Side chains at the interface of a minibinder and a DUF2442 protein

The starting design is a 91-residue minibinder that sets its first helix and several strands against its target, a bacterial DUF2442 domain-containing protein.

Target sequence: MMHDIINAKYIDDYRIHLFFENSVNGILDFKEYINKKGLFSKFKDIDFFKNFYINKDIGTICWADNLDIAPETLYYKLTNENLPEWIEV

Starting binder: NIDPESNVVELPSGVLVDVSRAEVQSLFDTEEEAIEFLEKLIEEVESVADKLPKVKDILIVDVEFNGKTYRGALLRKNNHIEVAQLFEVPQ

Predicted starting complex, target first:
Amino acid sequence: MMHDIINAKYIDDYRIHLFFENSVNGILDFKEYINKKGLFSKFKDIDFFKNFYINKDIGTICWADNLDIAPETLYYKLTNENLPEWIEV
Amino acid sequence: NIDPESNVVELPSGVLVDVSRAEVQSLFDTEEEAIEFLEKLIEEVESVADKLPKVKDILIVDVEFNGKTYRGALLRKNNHIEVAQLFEVPQ
Repeated sequence: MMHDIINAKYIDDYRIHLFFENSVNGILDFKEYINKKGLFSKFKDIDFFKNFYINKDIGTICWADNLDIAPETLYYKLTNENLPEWIEV
Repeated sequence: NIDPESNVVELPSGVLVDVSRAEVQSLFDTEEEAIEFLEKLIEEVESVADKLPKVKDILIVDVEFNGKTYRGALLRKNNHIEVAQLFEVPQ
């Protein structure tokens, strides 16, 4: 089972409570994103940032303008885990 | 062809690849660079997709672009390959 996001709740500022399919949950601070180049600069508009939804087809949090973030990126940030080792096939 | 407004790219094999265009754009100064990088990233994903036969398989990939190395994780999901944790590898 991958680390799909199934729910999210806005807390305050740039903090969102993320809920993953595997029952892991916690608050992630997205403030680091407001200074990123490109589409993430839209987060400077707090109303844009607060107006997110969960796209269940891909299992992640989404915003307008097709802005999304890979759920595995968010999972590892929330849990502070390293990437898994290489898998040889 | 890559649609710059979409997070999904279909490989010739029919496999879908999901990569956040926002994450890609955050690595580059221009949209043109981001699109060119995405093209190279998708070529690399295509070349290694058969190494991800099972759901939950993970493969770390490096992509050389304009003299720099970028790293990401390829993850097999039920309906697609997800590209996650893209970043420029420090010199």

The binder's first helix lies against target L39 and F40, with binder N7 and S20 hydrogen-bonding to target D68. The strands cover the target's helix around E72 and reach its tail at W86. All structures and outcomes here are computed, and no experiment supports them.

Each trial alters the parent sequence, the best design so far. Only swaps that improve on it are carried forward.

Problem 1. What does L75→F do in the binder's fourth strand?

Solution. Predicted affinity rises, and F75 joins the parent sequence. Leucine touches target M2 and E72, whereas phenylalanine touches target E72 and Y76. Pairing two aromatic rings plausibly improves the fit.

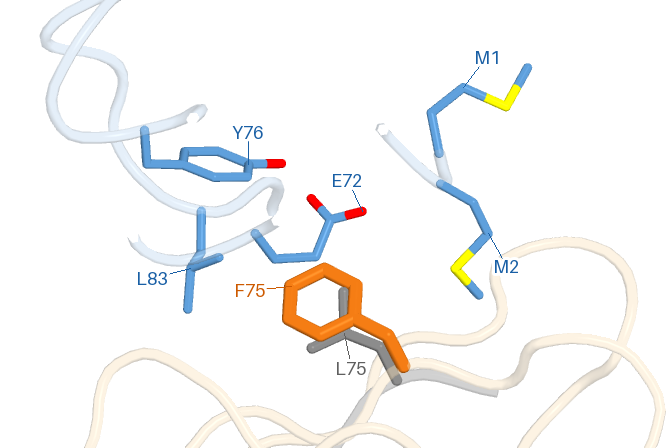
L75→F near target M2, E72, Y76 and L83, with the old side chain gray, the new one orange and target residues blue. Each close-up shows one of several predicted models, with close polar atoms joined by dashes; a bond that most other predictions lack is treated as absent in the text.

Problem 2. How does E23→N fare in the first helix?

Solution. The variant is a far poorer predicted binder. Glutamate rests on target F40 and hydrogen-bonds to target T73 and the A70 backbone. Shorter, neutral asparagine may be unable to match this, though the variant cannot be placed reliably on the target.

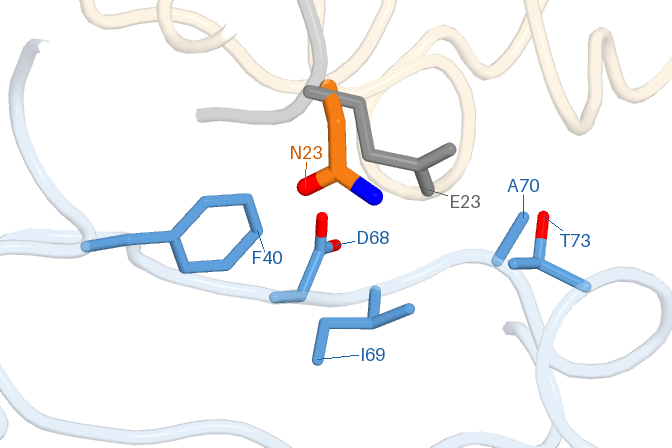
E23→N overlaid on the parent pose, near target F40, A70 and T73.

Problem 3. What follows from the loop swap N7→V?

Solution. The modelled interaction gets weaker. Asparagine hydrogen-bonds to target D68 and the N66 backbone, while valine only leans on N66. Losing those polar links is the likely cost.

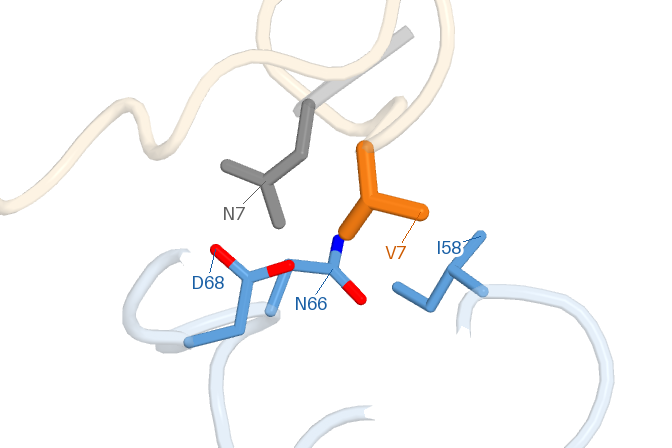
N7→V beside target N66 and D68.

Problem 4. What does L59→F do in the third strand?

Solution. Predicted affinity holds about level. Both side chains meet target V89, and the ring's added contact with target E88 brings no evident benefit.

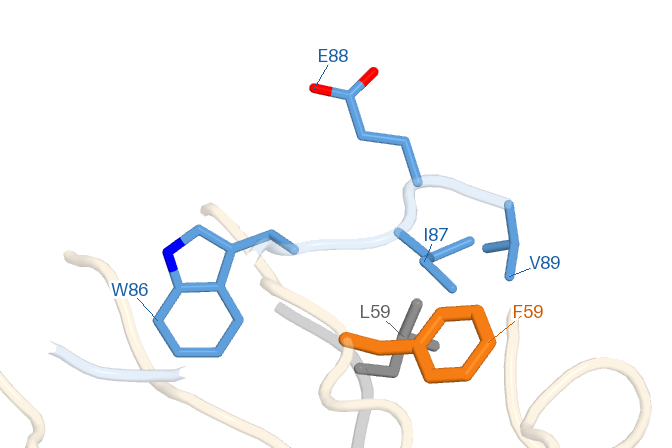
L59→F near target E88 and V89.

Problem 5. How does I60→V fare next door?

Solution. The modelled interaction is much the same. Both residues rest against target W86, so isoleucine's extra carbon appears dispensable.

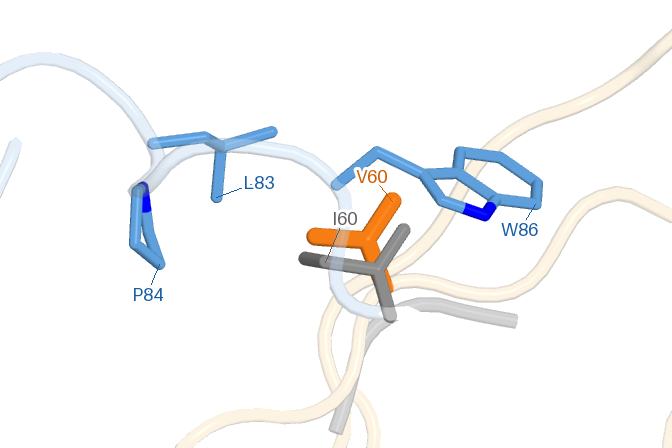
I60→V near target L83, P84 and W86.

Problem 6. What happens with I58→K in the third strand plus Q85→S in a loop?

Solution. Predicted affinity falls sharply, and no dependable arrangement of the complex emerges. In the parent sequence, binder I58 sits against target P84, and binder Q85 against target T73, Y76 and L83. Adding charge at one site or shortening the other could spoil this packing, but the effects cannot be separated.

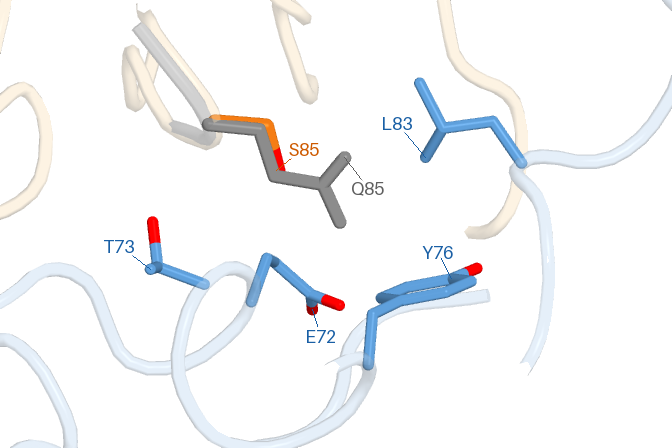
Q85→S overlaid on the parent pose, near target T73, Y76 and L83.

Problem 7. What does D18→V do in the second strand?

Solution. It gives a better predicted binder, and V18 is kept. Aspartate only grazes target I58, whereas valine settles against it, probably because a nonpolar group suits that neighbor better than a charge. Elsewhere, binder I60 gains a backbone hydrogen bond with target I87.

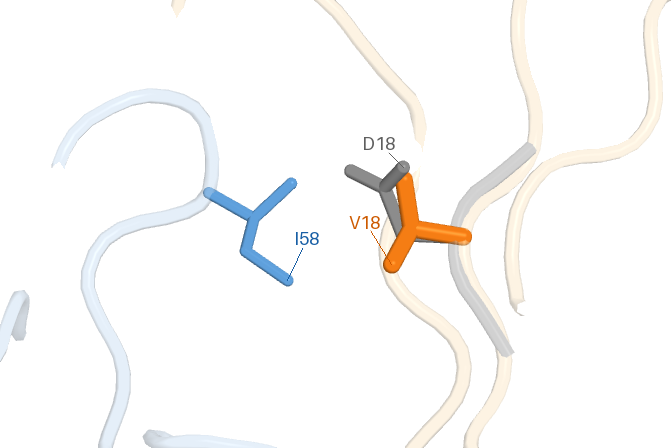
D18→V beside target I58.

Problem 8. How does E82→H fare in the fifth strand?

Solution. Predicted affinity falls. Glutamate lies along target A70, P71 and E72 and hydrogen-bonds to the E72 backbone. Histidine meets target M2 and I58 instead. The original bond and fit seem to outweigh any repulsion between the two glutamates.

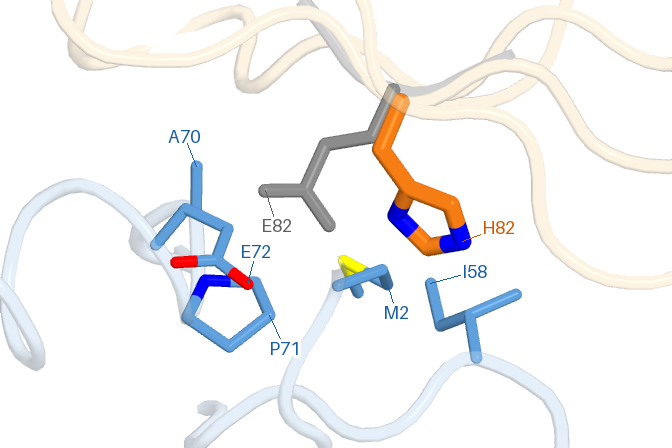
E82→H among target M2, I58, A70, P71 and E72.

Problem 9. What follows from Q25→T in the first helix plus K77→L in the fourth strand?

Solution. The modelled interaction gets much weaker. Threonine keeps the hydrogen bond to target L39's backbone but loses the packing against that residue. Leucine touches target M2 but gives up lysine's salt bridges to target D4 and E72. Either loss could contribute.

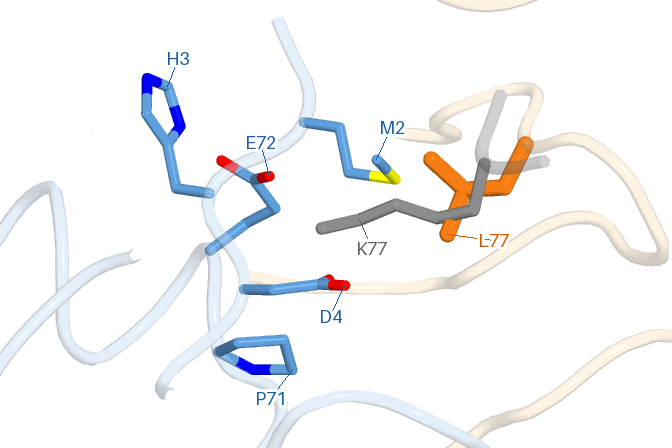
K77→L near target M2, D4 and E72.

Problem 10. What happens when the loop swap F28→W accompanies K77→R?

Solution. The pair makes a far poorer predicted binder. Either ring merely brushes target K37, and arginine keeps both salt bridges while touching target M2. The local contacts do not explain the drop, although binder I60 loses its backbone bond to target I87.

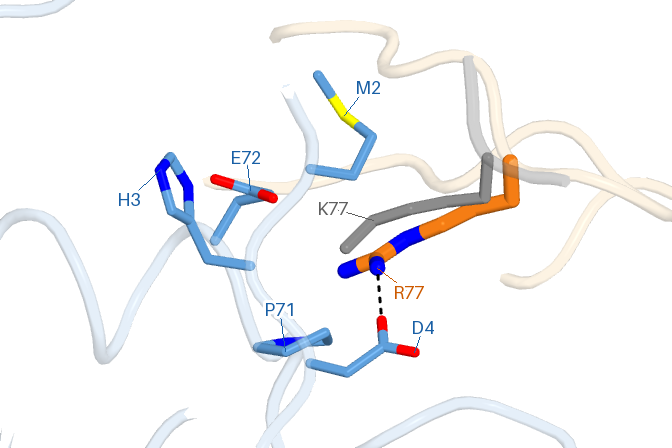
K77→R beside target M2, D4 and E72.

Problem 11. How does E23→T fare together with K77→R?

Solution. Predicted affinity falls steeply. Threonine loses glutamate's hydrogen bonds to target A70 and T73 and scarcely reaches target F40, while arginine retains the salt bridges. The lost bonds are a plausible cause, but arginine features in both this drop and the previous one, so it may share the blame.

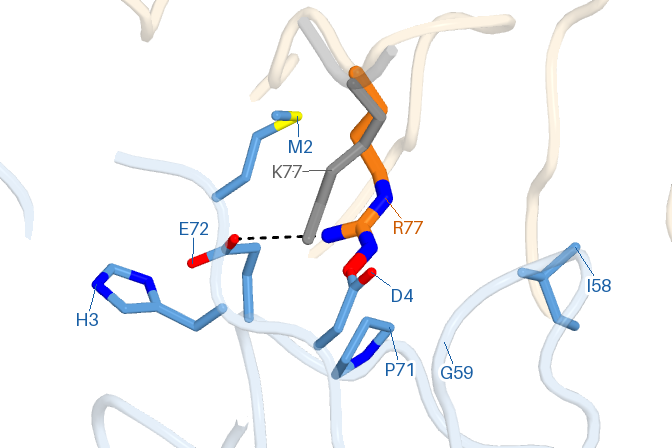
K77→R among target M2, D4, I58 and E72.

Problem 12. What do E44→K in the second helix and D62→A in the third strand do?

Solution. The modelled interaction gets stronger, and both swaps enter the parent sequence. Alanine removes a negative charge near target E88, and each new residue only skims target V89. Binder K56 and I58 also gain contacts along the tail. Less repulsion from this acidic stretch is a reasonable inference, though neither swap is tested alone.

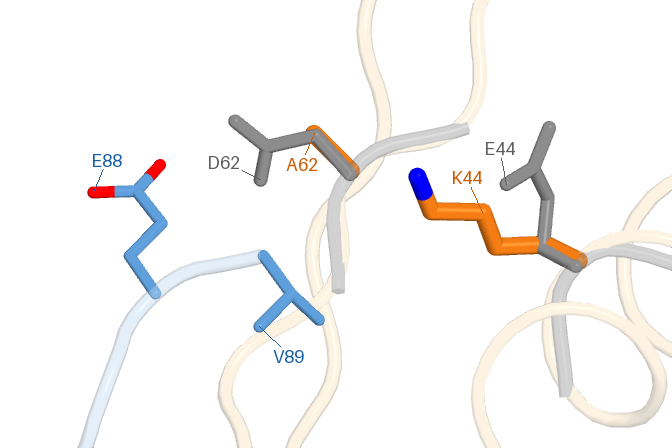
D62→A and E44→K near target E88 and V89.

Problem 13. What follows from I60→W plus A84→R in the fifth strand?

Solution. This is a much poorer predicted binder. Alanine fits against target E72 and T73, while arginine forms salt bridges to target D4 and E72. Tryptophan still touches target W86 but lacks isoleucine's backbone bonds to target I87 and V89. Bulk at either site may shift the binder at a cost the new bridges cannot repay.

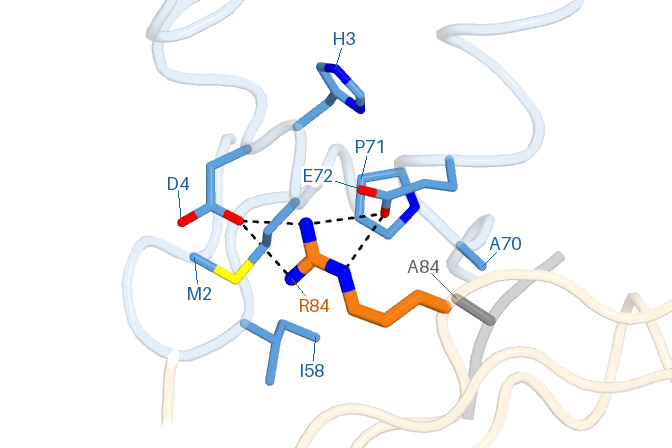
A84→R near target M2, D4 and E72, with the parent overlaid on the variant's pose.

Problem 14. What does E23→R do?

Solution. Predicted affinity drops a long way, leaving the binder's placement uncertain. Glutamate nestles against target F40 and I69 while bonding to target A70 and T73. Arginine is longer, positive and a poor hydrogen-bond acceptor, so it probably cannot fill that role.

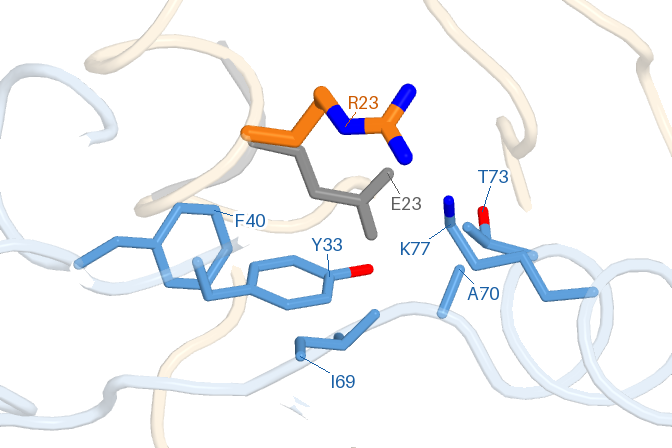
E23→R overlaid on the parent pose, near target F40, I69, A70 and T73.

Problem 15. How does K44→M fare?

Solution. The variant is a comparable predicted binder. Lysine hardly reaches target V89, and methionine finds no lasting partner. A positive charge here seems unnecessary, although this does not show which swap mattered in trial 12.

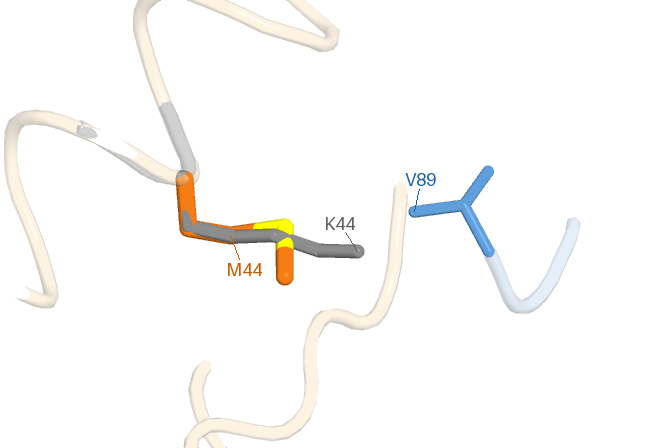
K44→M near target V89.

Problem 16. What does L59→F do in the current parent sequence?

Solution. Predicted affinity is again about unchanged. Leucine and phenylalanine both lie against target V89, suggesting that either nonpolar shape serves.

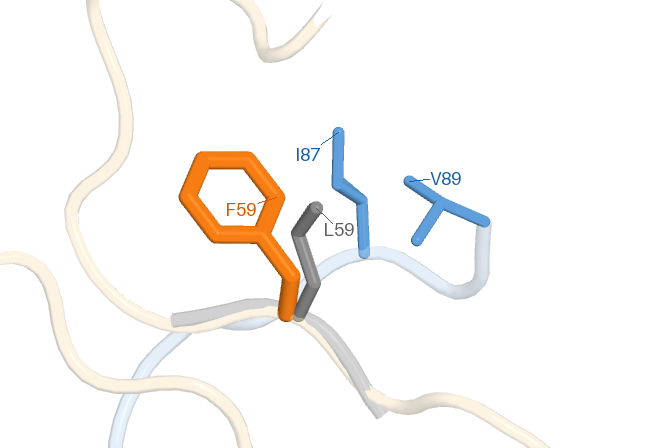
L59→F beside target I87 and V89.

Problem 17. What follows from A84→G?

Solution. The modelled interaction weakens. Alanine's methyl group fits against target E72 and T73, whereas glycine makes only glancing contact with target A70 and T73. Binder E23 also loses its bond to target T73. Lost packing or a looser strand may be responsible.

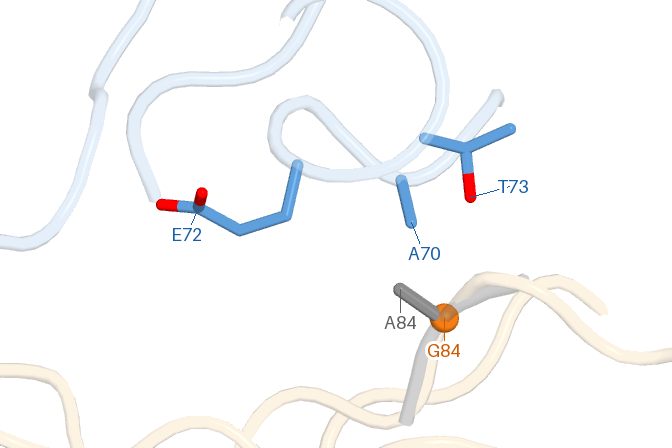
A84→G beside target A70, E72 and T73.

Problem 18. How does V83→S fare in the same strand?

Solution. Predicted affinity falls heavily. Valine only grazes target A70 and serine has no consistent target partner, so direct contacts explain little. Valine favors strands and may support the shape that positions binder E82 and A84.

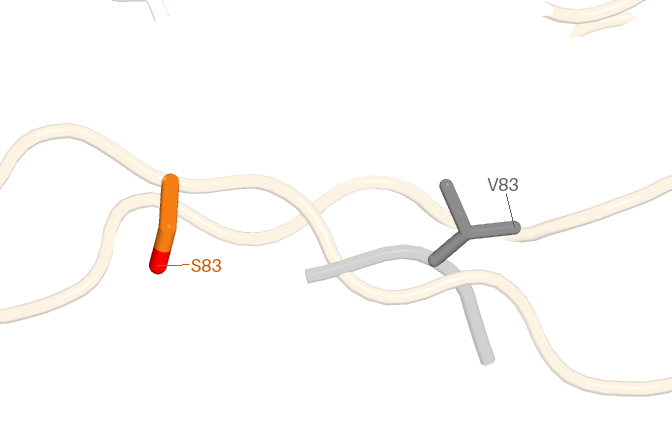
V83→S, with the parent overlaid on the variant's pose and no target residue close enough to draw.

Problem 19. What does F28→L do?

Solution. The modelled interaction stays about as strong. Phenylalanine brushes target K37, and leucine's backbone hydrogen-bonds to it without a clear advantage. The parent sequence keeps F28.

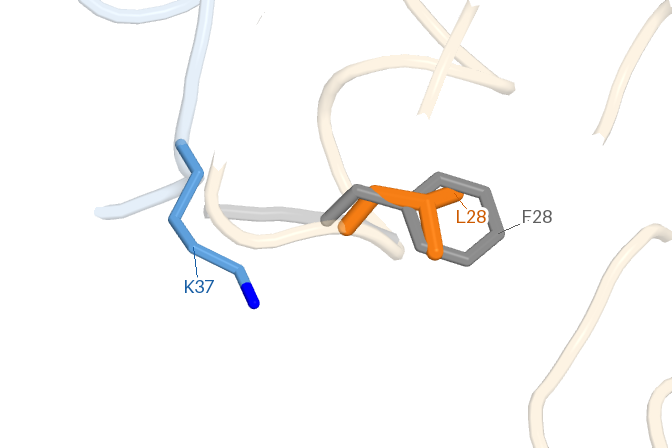
F28→L beside target K37.

The best design overall comes from trial 12. It carries D18→V, E44→K, D62→A and L75→F, is a far better predicted binder than the start, and has a confidently modelled interface.

Final binder: NIDPESNVVELPSGVLVVVSRAEVQSLFDTEEEAIEFLEKLIEKVESVADKLPKVKDILIVAVEFNGKTYRGALFRKNNHIEVAQLFEVPQ

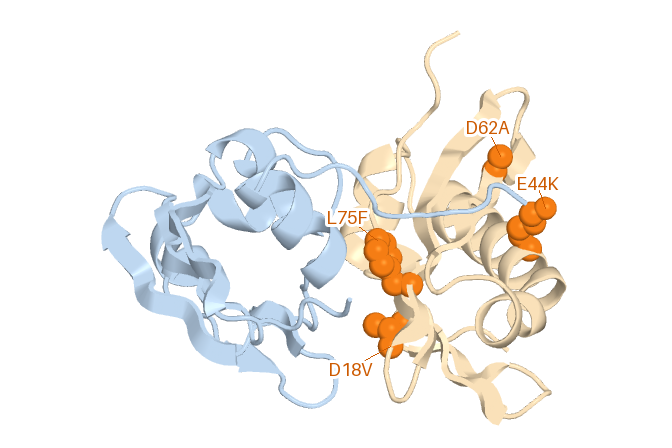
The whole final complex, with the target pale blue, the binder pale orange and side chains that differ from the start as orange spheres.

Against this target, the predictions favor specific hydrogen-bonding side chains: binder E23 for target A70 and T73, binder N7 for target N66 and D68, and binder E82 for the target's E72 backbone. Around these they favor nonpolar packing, with valine at binder 18 against target I58, phenylalanine at binder 75 against target Y76, and alanine at binder 84 beside a retained V83. Binder K77, which bridges target D4 and E72, looks worth keeping, though it is never swapped alone.

Along the target's acidic tail, the predictions favor a nonpolar binder strand that pairs backbone to backbone, with less negative charge nearby. Binder positions 28, 44, 59 and 60 tolerate modest swaps. The changes to avoid are replacing the hydrogen-bonding anchors, putting serine at 83 or glycine at 84, combining I58→K with Q85→S, and enlarging 60 and 84 together.